Mutating a nanobody against ribosome maturation factor RimM

Target, RimM from Thermoflavifilum: MARLVTGYAENYYPVGKIVGVRGIRGEMVVQHTMGEDPVLDQWEVVFIELRKHSFIPYFIQSAQLPNTHELWLQLQEIQTREQALPLIHKQLYLPEEEFRARAPHSPFQLLGYEIHIQDKSSPGCLGLVEEIIEAPTQLILKTFYQQKEILIPLNEQTWVATDSRKRQLHLRLPEGLLDVYL

Starting nanobody, numbered sequentially along the chain: QVQLVESGGGLVQAGGSLRLACIASGRSSTIFATAWFRQAPGKEREFVAAIDFFIDETYYGESVKGRFTISRDNAKNTVYLQMNRLKPEDTAVYFCAASTSLRANVYKERGYDFWGQGTQVTVSS

A model of the two together, with the target as the first chain:
């Protein structure tokens, strides 16, 4: 499952997680989160979170999409299997502007959006989209409200509207969902 | 079932403008994206433009980028295609399509579950 670590100052967005190494030259297999039809043309740099909040740039030698779920990356700094193996399980990122350009169909563009509940009289934001978990038929949004972790299904029943200009998601929650948490 | 009805087609001189409308009706199904495709005689159906409501983004085919604008009016369940600086090669039947699937590929015909009957646009020289 893909996760986003959103740095307040830098707004890094998840590209995928390194899950394996191909061959002897250290080409890496990435389970990507860029959605359908990511743009690979002239892609020069990707960031790897080596330690929490430490996003290190790596230069791309080649990138390929062998199927809809995998991205094969050869990085200039990583030319052997031994160099690639320590990177397994590390998360890859792009800065916001480049992520928008290269992953136009990714639902992870919704990270950091305000969550607004349609059927409540209370004004304002329930919380921010802190994490998005992909499931087969829906997305699950993680937010924090009153210091409690709330997991919200995002699907055809709960989604009302998206306002990208205001960075707001408007949702209709399943009956009783918030009561379970509060 | 979602039913889509196109309107606004017709004959126009090159350089002119038309605005197409796609009006959705029928059962209350959540529509996540609406698109326009077109088909000229003897040619394959071609993607024109789409609006993805889920991530609130618009998309355009290369041949129409900069000339066509897709938009919506939520109050009327209507999606519009504003077509400016029309050329004879824009002559085609224009189809409205809607997806009720989360995260469908907006560029591909297979991403859309419901289709309108089409409206003719003819651009004369």
């Amino acid at each position: 499952m893909a996760r986003l670590v959103t740095g307040y100052a830098e707004n890094y967005y998840p590209v995928g997680k390194i899950v394996g190494v191909r061959g002897i030259r250290g080409e890496m297999v990435v389970q990507h989160t860029m959605g359908e039809d990511p743009v690979l043309d002239q892609w020069e740099v990707v960031f790897i979170e080596l330690r929490k909040h430490s996003f290190i740039p790596y230069f791309i030698q080649s990138a390929q999409l062998p199927n809809t779920h995998e991205l094969w990356l050869q990085l200039q700094e990583i030319q052997t299997r031994e160099q690639a193996l320590p990177l397994i399980h590390k998360q890859l990122y792009l800065p916001e502007e480049e992520f928008r350009a290269r992953a136009p169909h990714s639902p992870f563009q919704l990270l950091g959006y305000e969550i607004h509940i349609q059927d409540k009289s209370s004004p304002g934001c329930l919380g921010l989209v802190e994490e998005i978990i992909e499931a087969p038929t829906q997305l699950i949004l993680k937010t924090f409200y009153q210091q409690k972790e709330i997991l919200i299904p995002l699907n055809e029943q709960t989604w009302v509207a998206t306002d990208s200009r205001k960075r707001q998601l408007h949702l209709r929650l399943p009956e009783g969902l918030l009561d379970v948490y509060l | 079932q979602v039913q889509l009805v196109e309107s606004g087609g017709g004959l126009v001189q090159a350089g002119g403008s038309l605005r197409l409308a796609c009006i959705a009706s029928g059962r209350s199904s959540t529509i996540f994206a609406t698109a326009w495709f077109r088909q000229a005689p003897g040619k394959e159906r071609e993607f024109v433009a789409a609006i993805d409501f889920f991530i609130d983004e618009t998309y355009y085919g290369e041949s129409v980028k900069g000339r066509f604008t897709i938009s919506r009016d939520n109050a009327k369940n209507t999606v519009y295609l504003q077509m400016n600086r029309l050329k004879p090669e824009d002559t085609a039947v224009y189809f409205c399509a809607a997806s009720t699937s989360l995260r469908a590929n907006v560029y591909k015909e297979r991403g859309y579950d419901f289709w309108g009957q089409g409206t003719q646009v003819t651009v004369s020289s």

Every structure and every effect on binding described here is a computational prediction, not a measurement.

1. Is the nanobody variant with Phe53Leu and Phe54Ile in CDR2 predicted to bind less or more avidly than the starting design? Result: Less avidly. Both phenylalanines originally lie against the target's Trp159, and Phe54 also reaches its Leu110, Leu139 and Leu154. The variant cannot be placed reliably, so contacts cannot tell us which mutation is responsible.

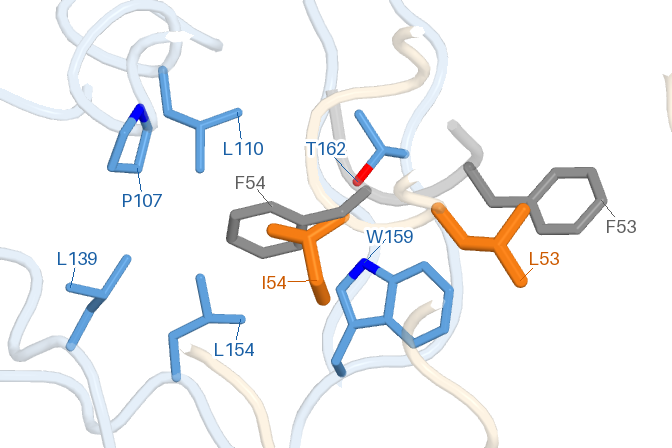
Phe53Leu and Phe54Ile, with old side chains in gray, new ones in orange, and target residues including Leu110 and Trp159 in blue. Throughout, dashed lines are the polar contacts of just the one model drawn; the text counts only contacts that most of the models share.

2. What is your verdict on Glu57Arg in CDR2: tighter, looser or the same? Result: Much tighter, by prediction. The glutamate only grazes the target's Arg100 and Gln109. Arginine hydrogen-bonds to Gln109 and the Arg100 backbone, and rests against the target's Pro104. Its reach and hydrogen-bond donors apparently outweigh the nearby positive charge of Arg100. Glu57Arg is carried forward in the running best.

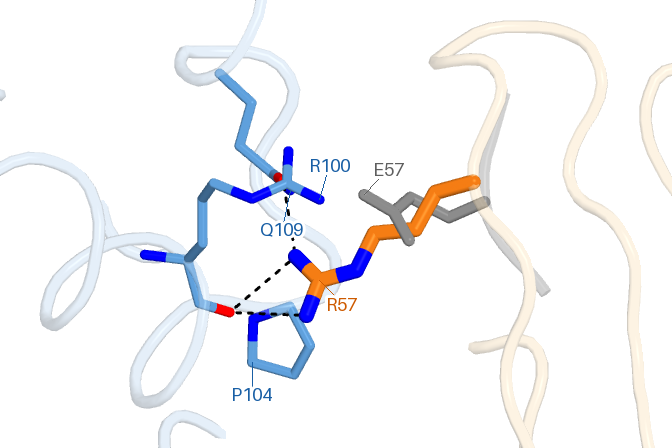
Glu57Arg beside the target's Arg100, Pro104 and Gln109.

3. Does Arg57Gly compromise binding? Result: Yes, predicted binding is severely compromised. With no side chain, glycine keeps none of the arginine's contacts, and the binder's Thr30, Asp56 and Tyr59 each lose a hydrogen bond too. This suggests that Arg57 also helps seat the surrounding interface.

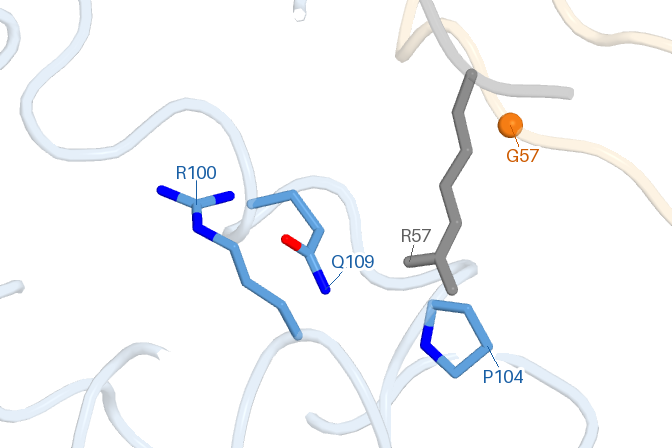
Arg57Gly with the target's Arg100, Pro104 and Gln109.

4. How would you tag the variant with Ile31Asp in CDR1 and Arg103Glu in CDR3: better, worse or tie? Result: Far worse in the model. Ile31 only brushes the target's Trp159, whereas Arg103 forms a salt bridge with its Glu134 and a hydrogen bond to its Ala135 backbone. No dependable arrangement emerges for the variant. Repulsion from Glu134 is a plausible cause, though the two mutations are not tested separately.

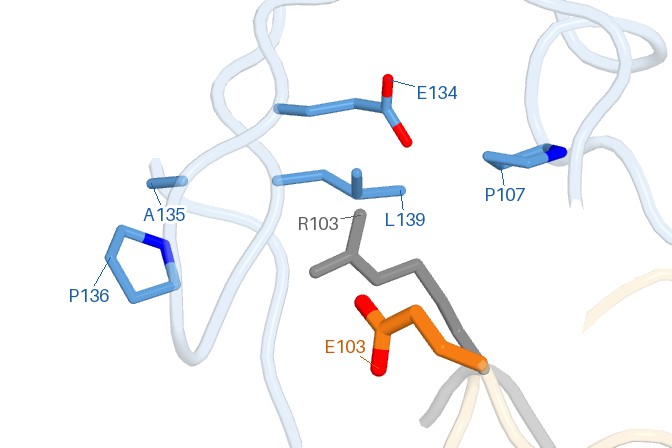
Arg103Glu, overlaid on the earlier design's pose, near the target's Glu134, Ala135 and Leu139.

5. Do Thr100Asp and Arg103Gly, both in CDR3, strengthen or weaken the complex? Result: They are predicted to weaken it. The binder's Thr100 has no lasting contact, and aspartate there merely skims the target's Glu156. Glycine at 103 gives up the salt bridge to the target's Glu134, along with contacts to its Ala135 and Leu139. Both mutations make the loop more negative, which probably suits this acidic surface poorly.

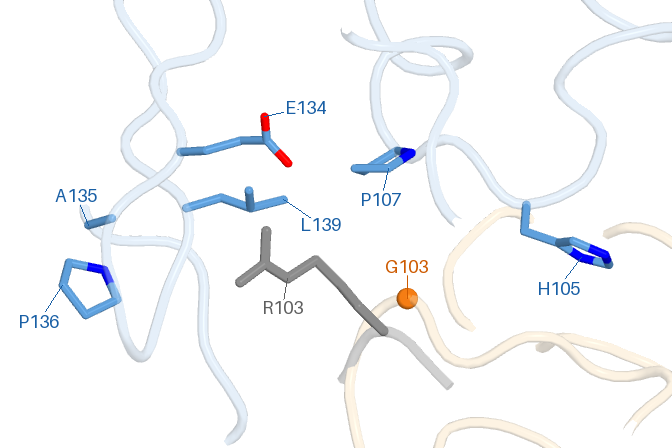
Arg103Gly with the target's His105, Glu134, Ala135 and Leu139.

6. Is binding preserved with Arg57Trp in CDR2 and Val106Gln in CDR3? Result: No, computed binding is greatly reduced. Tryptophan leans on the target's Arg100 but makes none of the arginine's hydrogen bonds. Gln106 hydrogen-bonds to the target's His105, which valine hardly reaches, while the binder's Arg103 loses its salt bridge. The new contacts seem a poor exchange for the old.

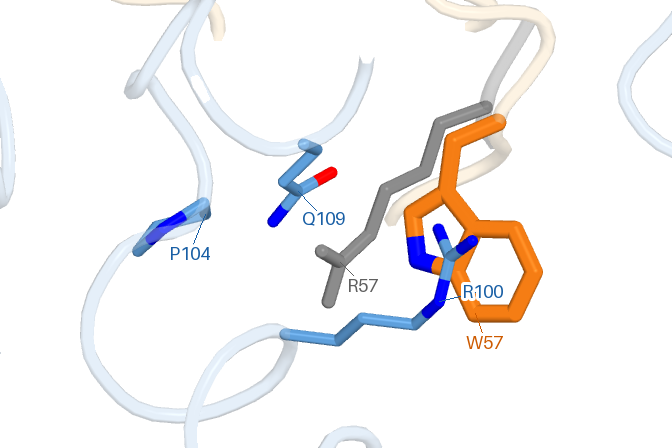
Arg57Trp beside the target's Arg100, Pro104 and Gln109.

7. Would you expect the CDR2 variant Ile55Glu to bind less or more avidly than the running best? Result: Far less avidly, as modelled. Isoleucine sits against the target's Leu110, while glutamate instead meets its Thr162. The binder's neighboring Phe54 leaves the target's Leu139, Leu154 and Trp159. A charge beside this hydrophobic patch probably forces the loop to settle differently.

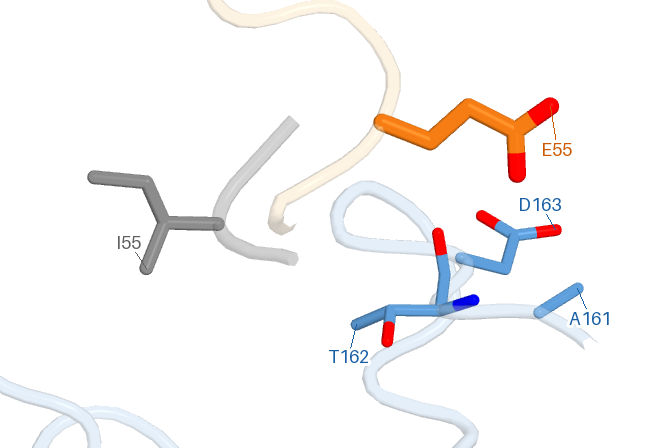
Ile55Glu, with the old binder overlaid on the new pose, near the target's Ala161, Thr162 and Asp163.

8. Your verdict on Phe54Val with Val106Thr: tighter, looser or the same? Result: Tighter, by prediction. Val54 keeps its contact with the target's Trp159 and its backbone hydrogen bond to the target's Thr162, but no longer reaches the leucines that phenylalanine touches. Thr106, similar to valine in shape but bearing a hydroxyl, lies against the target's His105 and hydrogen-bonds to it. The binder's Asn105 also gains a hydrogen bond to the target's Glu36. Neither mutation can take sole credit, and both join Glu57Arg in the running best.

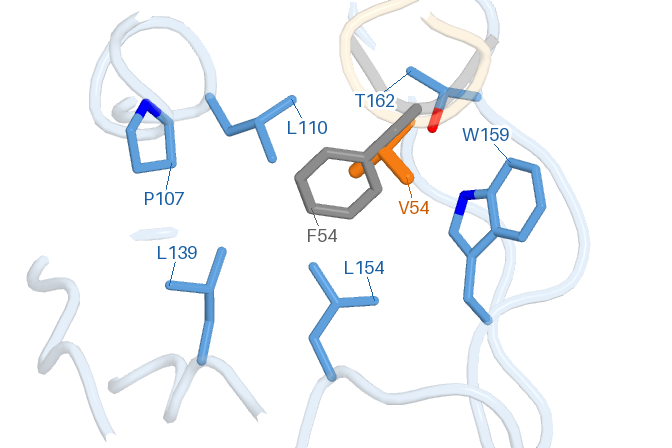
Phe54Val with the target's Leu110, Leu139, Leu154, Trp159 and Thr162.

9. Can you tell whether Thr30Glu in CDR1 compromises binding? Result: Yes, predicted binding is compromised. Threonine touches both Glu156 and Trp159 of the target, while glutamate touches only Glu156. Losing the tryptophan contact and bringing two acids together may explain the decline, despite a new salt bridge between the binder's Arg110 and the target's Glu36.

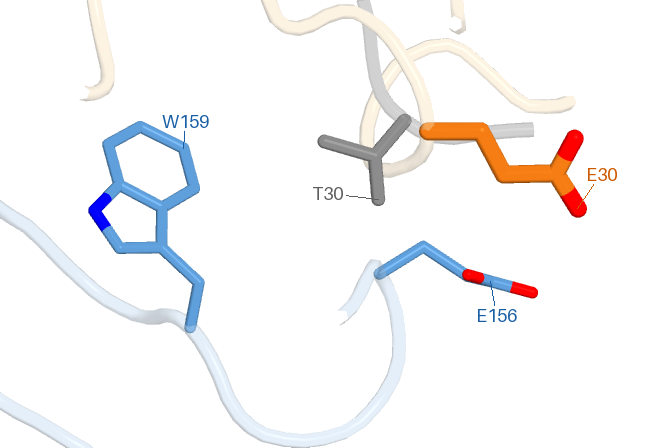
Thr30Glu beside the target's Glu156 and Trp159.

10. Which tag fits Thr106Gly: better, worse or tie? Result: About a tie in the model. Glycine gives up threonine's hydrogen bond and packing with the target's His105, but the binder's Ile55 and Ala104 now contact that histidine, perhaps compensating. The threonine side chain therefore looks dispensable, although the running best retains it.

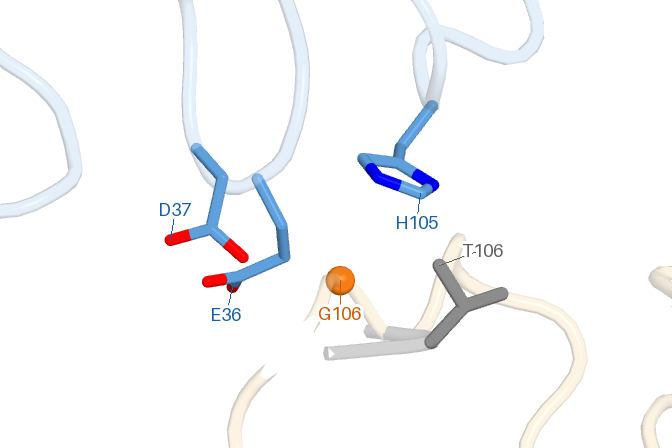
Thr106Gly with the target's Glu36, Asp37 and His105.

11. Do Phe53Ile and Arg57Trp strengthen or weaken the complex? Result: They are predicted to weaken it greatly. The variant removes both an aromatic partner of the target's Trp159 and the arginine that bonds to its Arg100 and Gln109. The model finds no convincing placement, so the share of each loss is unknown.

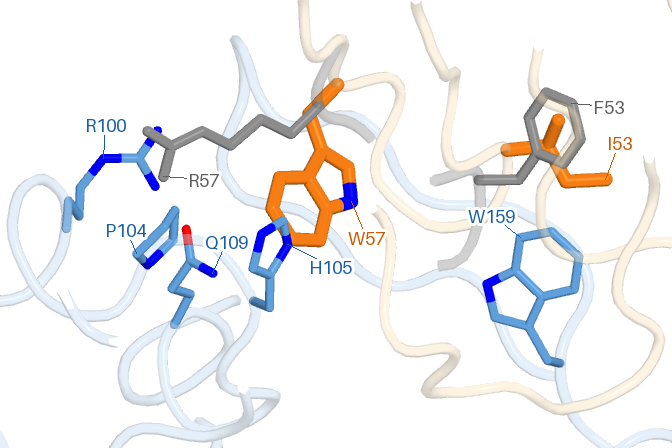
Phe53Ile and Arg57Trp, overlaid on the earlier design's pose, near the target's Arg100, Gln109 and Trp159.

12. Is binding preserved with Phe32Asn in CDR1 and Arg57Val in CDR2? Result: No, computed binding falls sharply. Phe32 lies against the target's Glu156 and Trp159. A small polar asparagine is unlikely to replace that ring, and valine lacks arginine's length and side-chain donors. These remain inferences, since the variant's position on the target is uncertain.

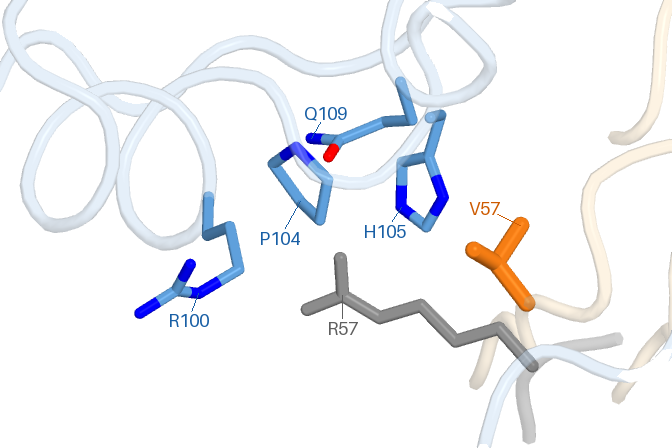
Arg57Val with the target's Arg100, Pro104, His105 and Gln109.

13. Does the variant with Thr30Ser and Arg57Pro bind less or more avidly than the running best? Result: Far less avidly, as modelled. The nanobody shifts: residue 30 leaves the target's Glu156 and Trp159 for its Thr137 backbone, and residue 57 moves from the target's Arg100 region to its Thr162. The binder's Phe32 and Val54 also lose Trp159. Proline cannot donate hydrogen bonds and may distort the loop, though serine could contribute too.

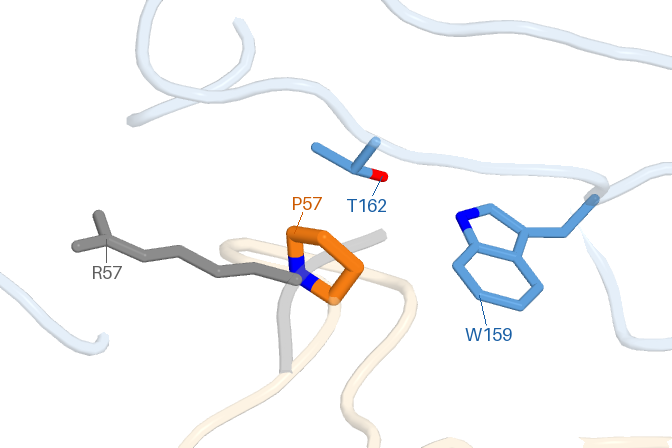
Arg57Pro, with the old binder overlaid on the new pose, near the target's Trp159 and Thr162.

14. What verdict would you give Tyr59Phe in CDR2 with Leu102Glu in CDR3: tighter, looser or the same? Result: Much looser, by prediction. Tyr59 hydrogen-bonds to the backbone of the target's Pro104, and Leu102 nestles against its Gln138, Leu139 and Leu154. The variant yields no trustworthy structure of the complex. Removing the hydroxyl, putting a charge among leucines, or both could be responsible.

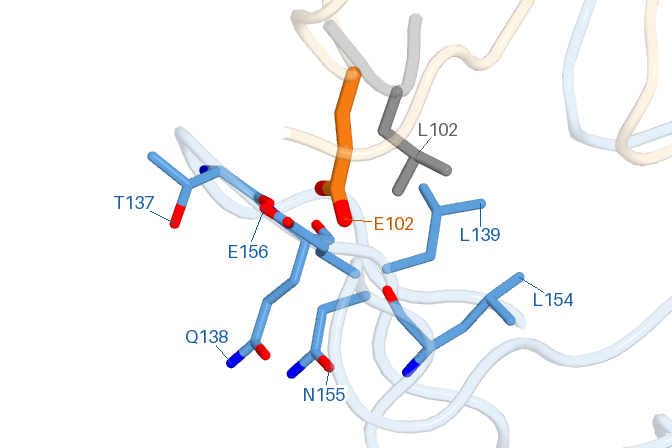
Leu102Glu, overlaid on the earlier design's pose, near the target's Gln138, Leu139 and Leu154.

15. Does Tyr59Trp compromise binding? Result: Yes, predicted binding is compromised. Tryptophan still lies against the target's Pro104 and His105, but the hydrogen bond to the Pro104 backbone disappears. An aromatic ring alone seems unable to match tyrosine with its well-placed hydroxyl.

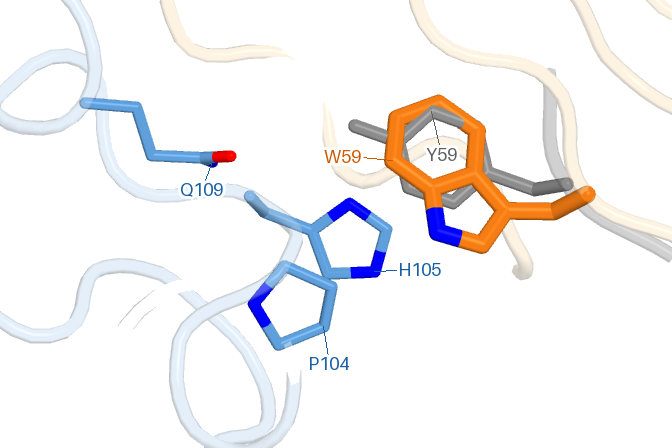
Tyr59Trp beside the target's Pro104, His105 and Gln109.

The best design overall is variant 8, carrying Phe54Val, Glu57Arg and Val106Thr. Its interface is modelled with confidence, and it is predicted to bind far better than the starting nanobody.

Final sequence: QVQLVESGGGLVQAGGSLRLACIASGRSSTIFATAWFRQAPGKEREFVAAIDFVIDRTYYGESVKGRFTISRDNAKNTVYLQMNRLKPEDTAVYFCAASTSLRANTYKERGYDFWGQGTQVTVSS

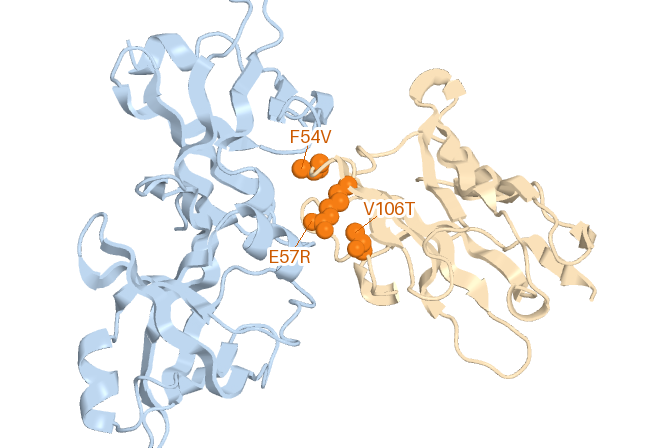
The whole final complex, with the target pale blue, the binder pale orange, and the side chains from Phe54Val, Glu57Arg and Val106Thr as orange spheres.

So what does this target want from a binder? The predictions most clearly favor arginine at binder position 57, hydrogen-bonding to the target's Gln109 and Arg100 backbone, and tyrosine at 59, bonding to its Pro104 backbone. They favor uncharged packing around the target's Trp159, supplied by the binder's Thr30, Phe32, Phe53 and Val54, where position 54 need not be large. In CDR3 they appear to favor a hydrophobic Leu102 against the target's leucines and a positive Arg103 facing its Glu134. The evidence for those two binder positions, as for 32, 53 and 54, comes only from paired mutations. Binder position 106 accepts either threonine or glycine.

The predictions disfavor replacing the binder's Arg57 or Tyr59, and they disfavor adding acids beside the target's hydrophobic and acidic patches. Glutamate alone at binder position 30 or 55 lowers predicted binding, as does every paired variant that introduces an acidic residue.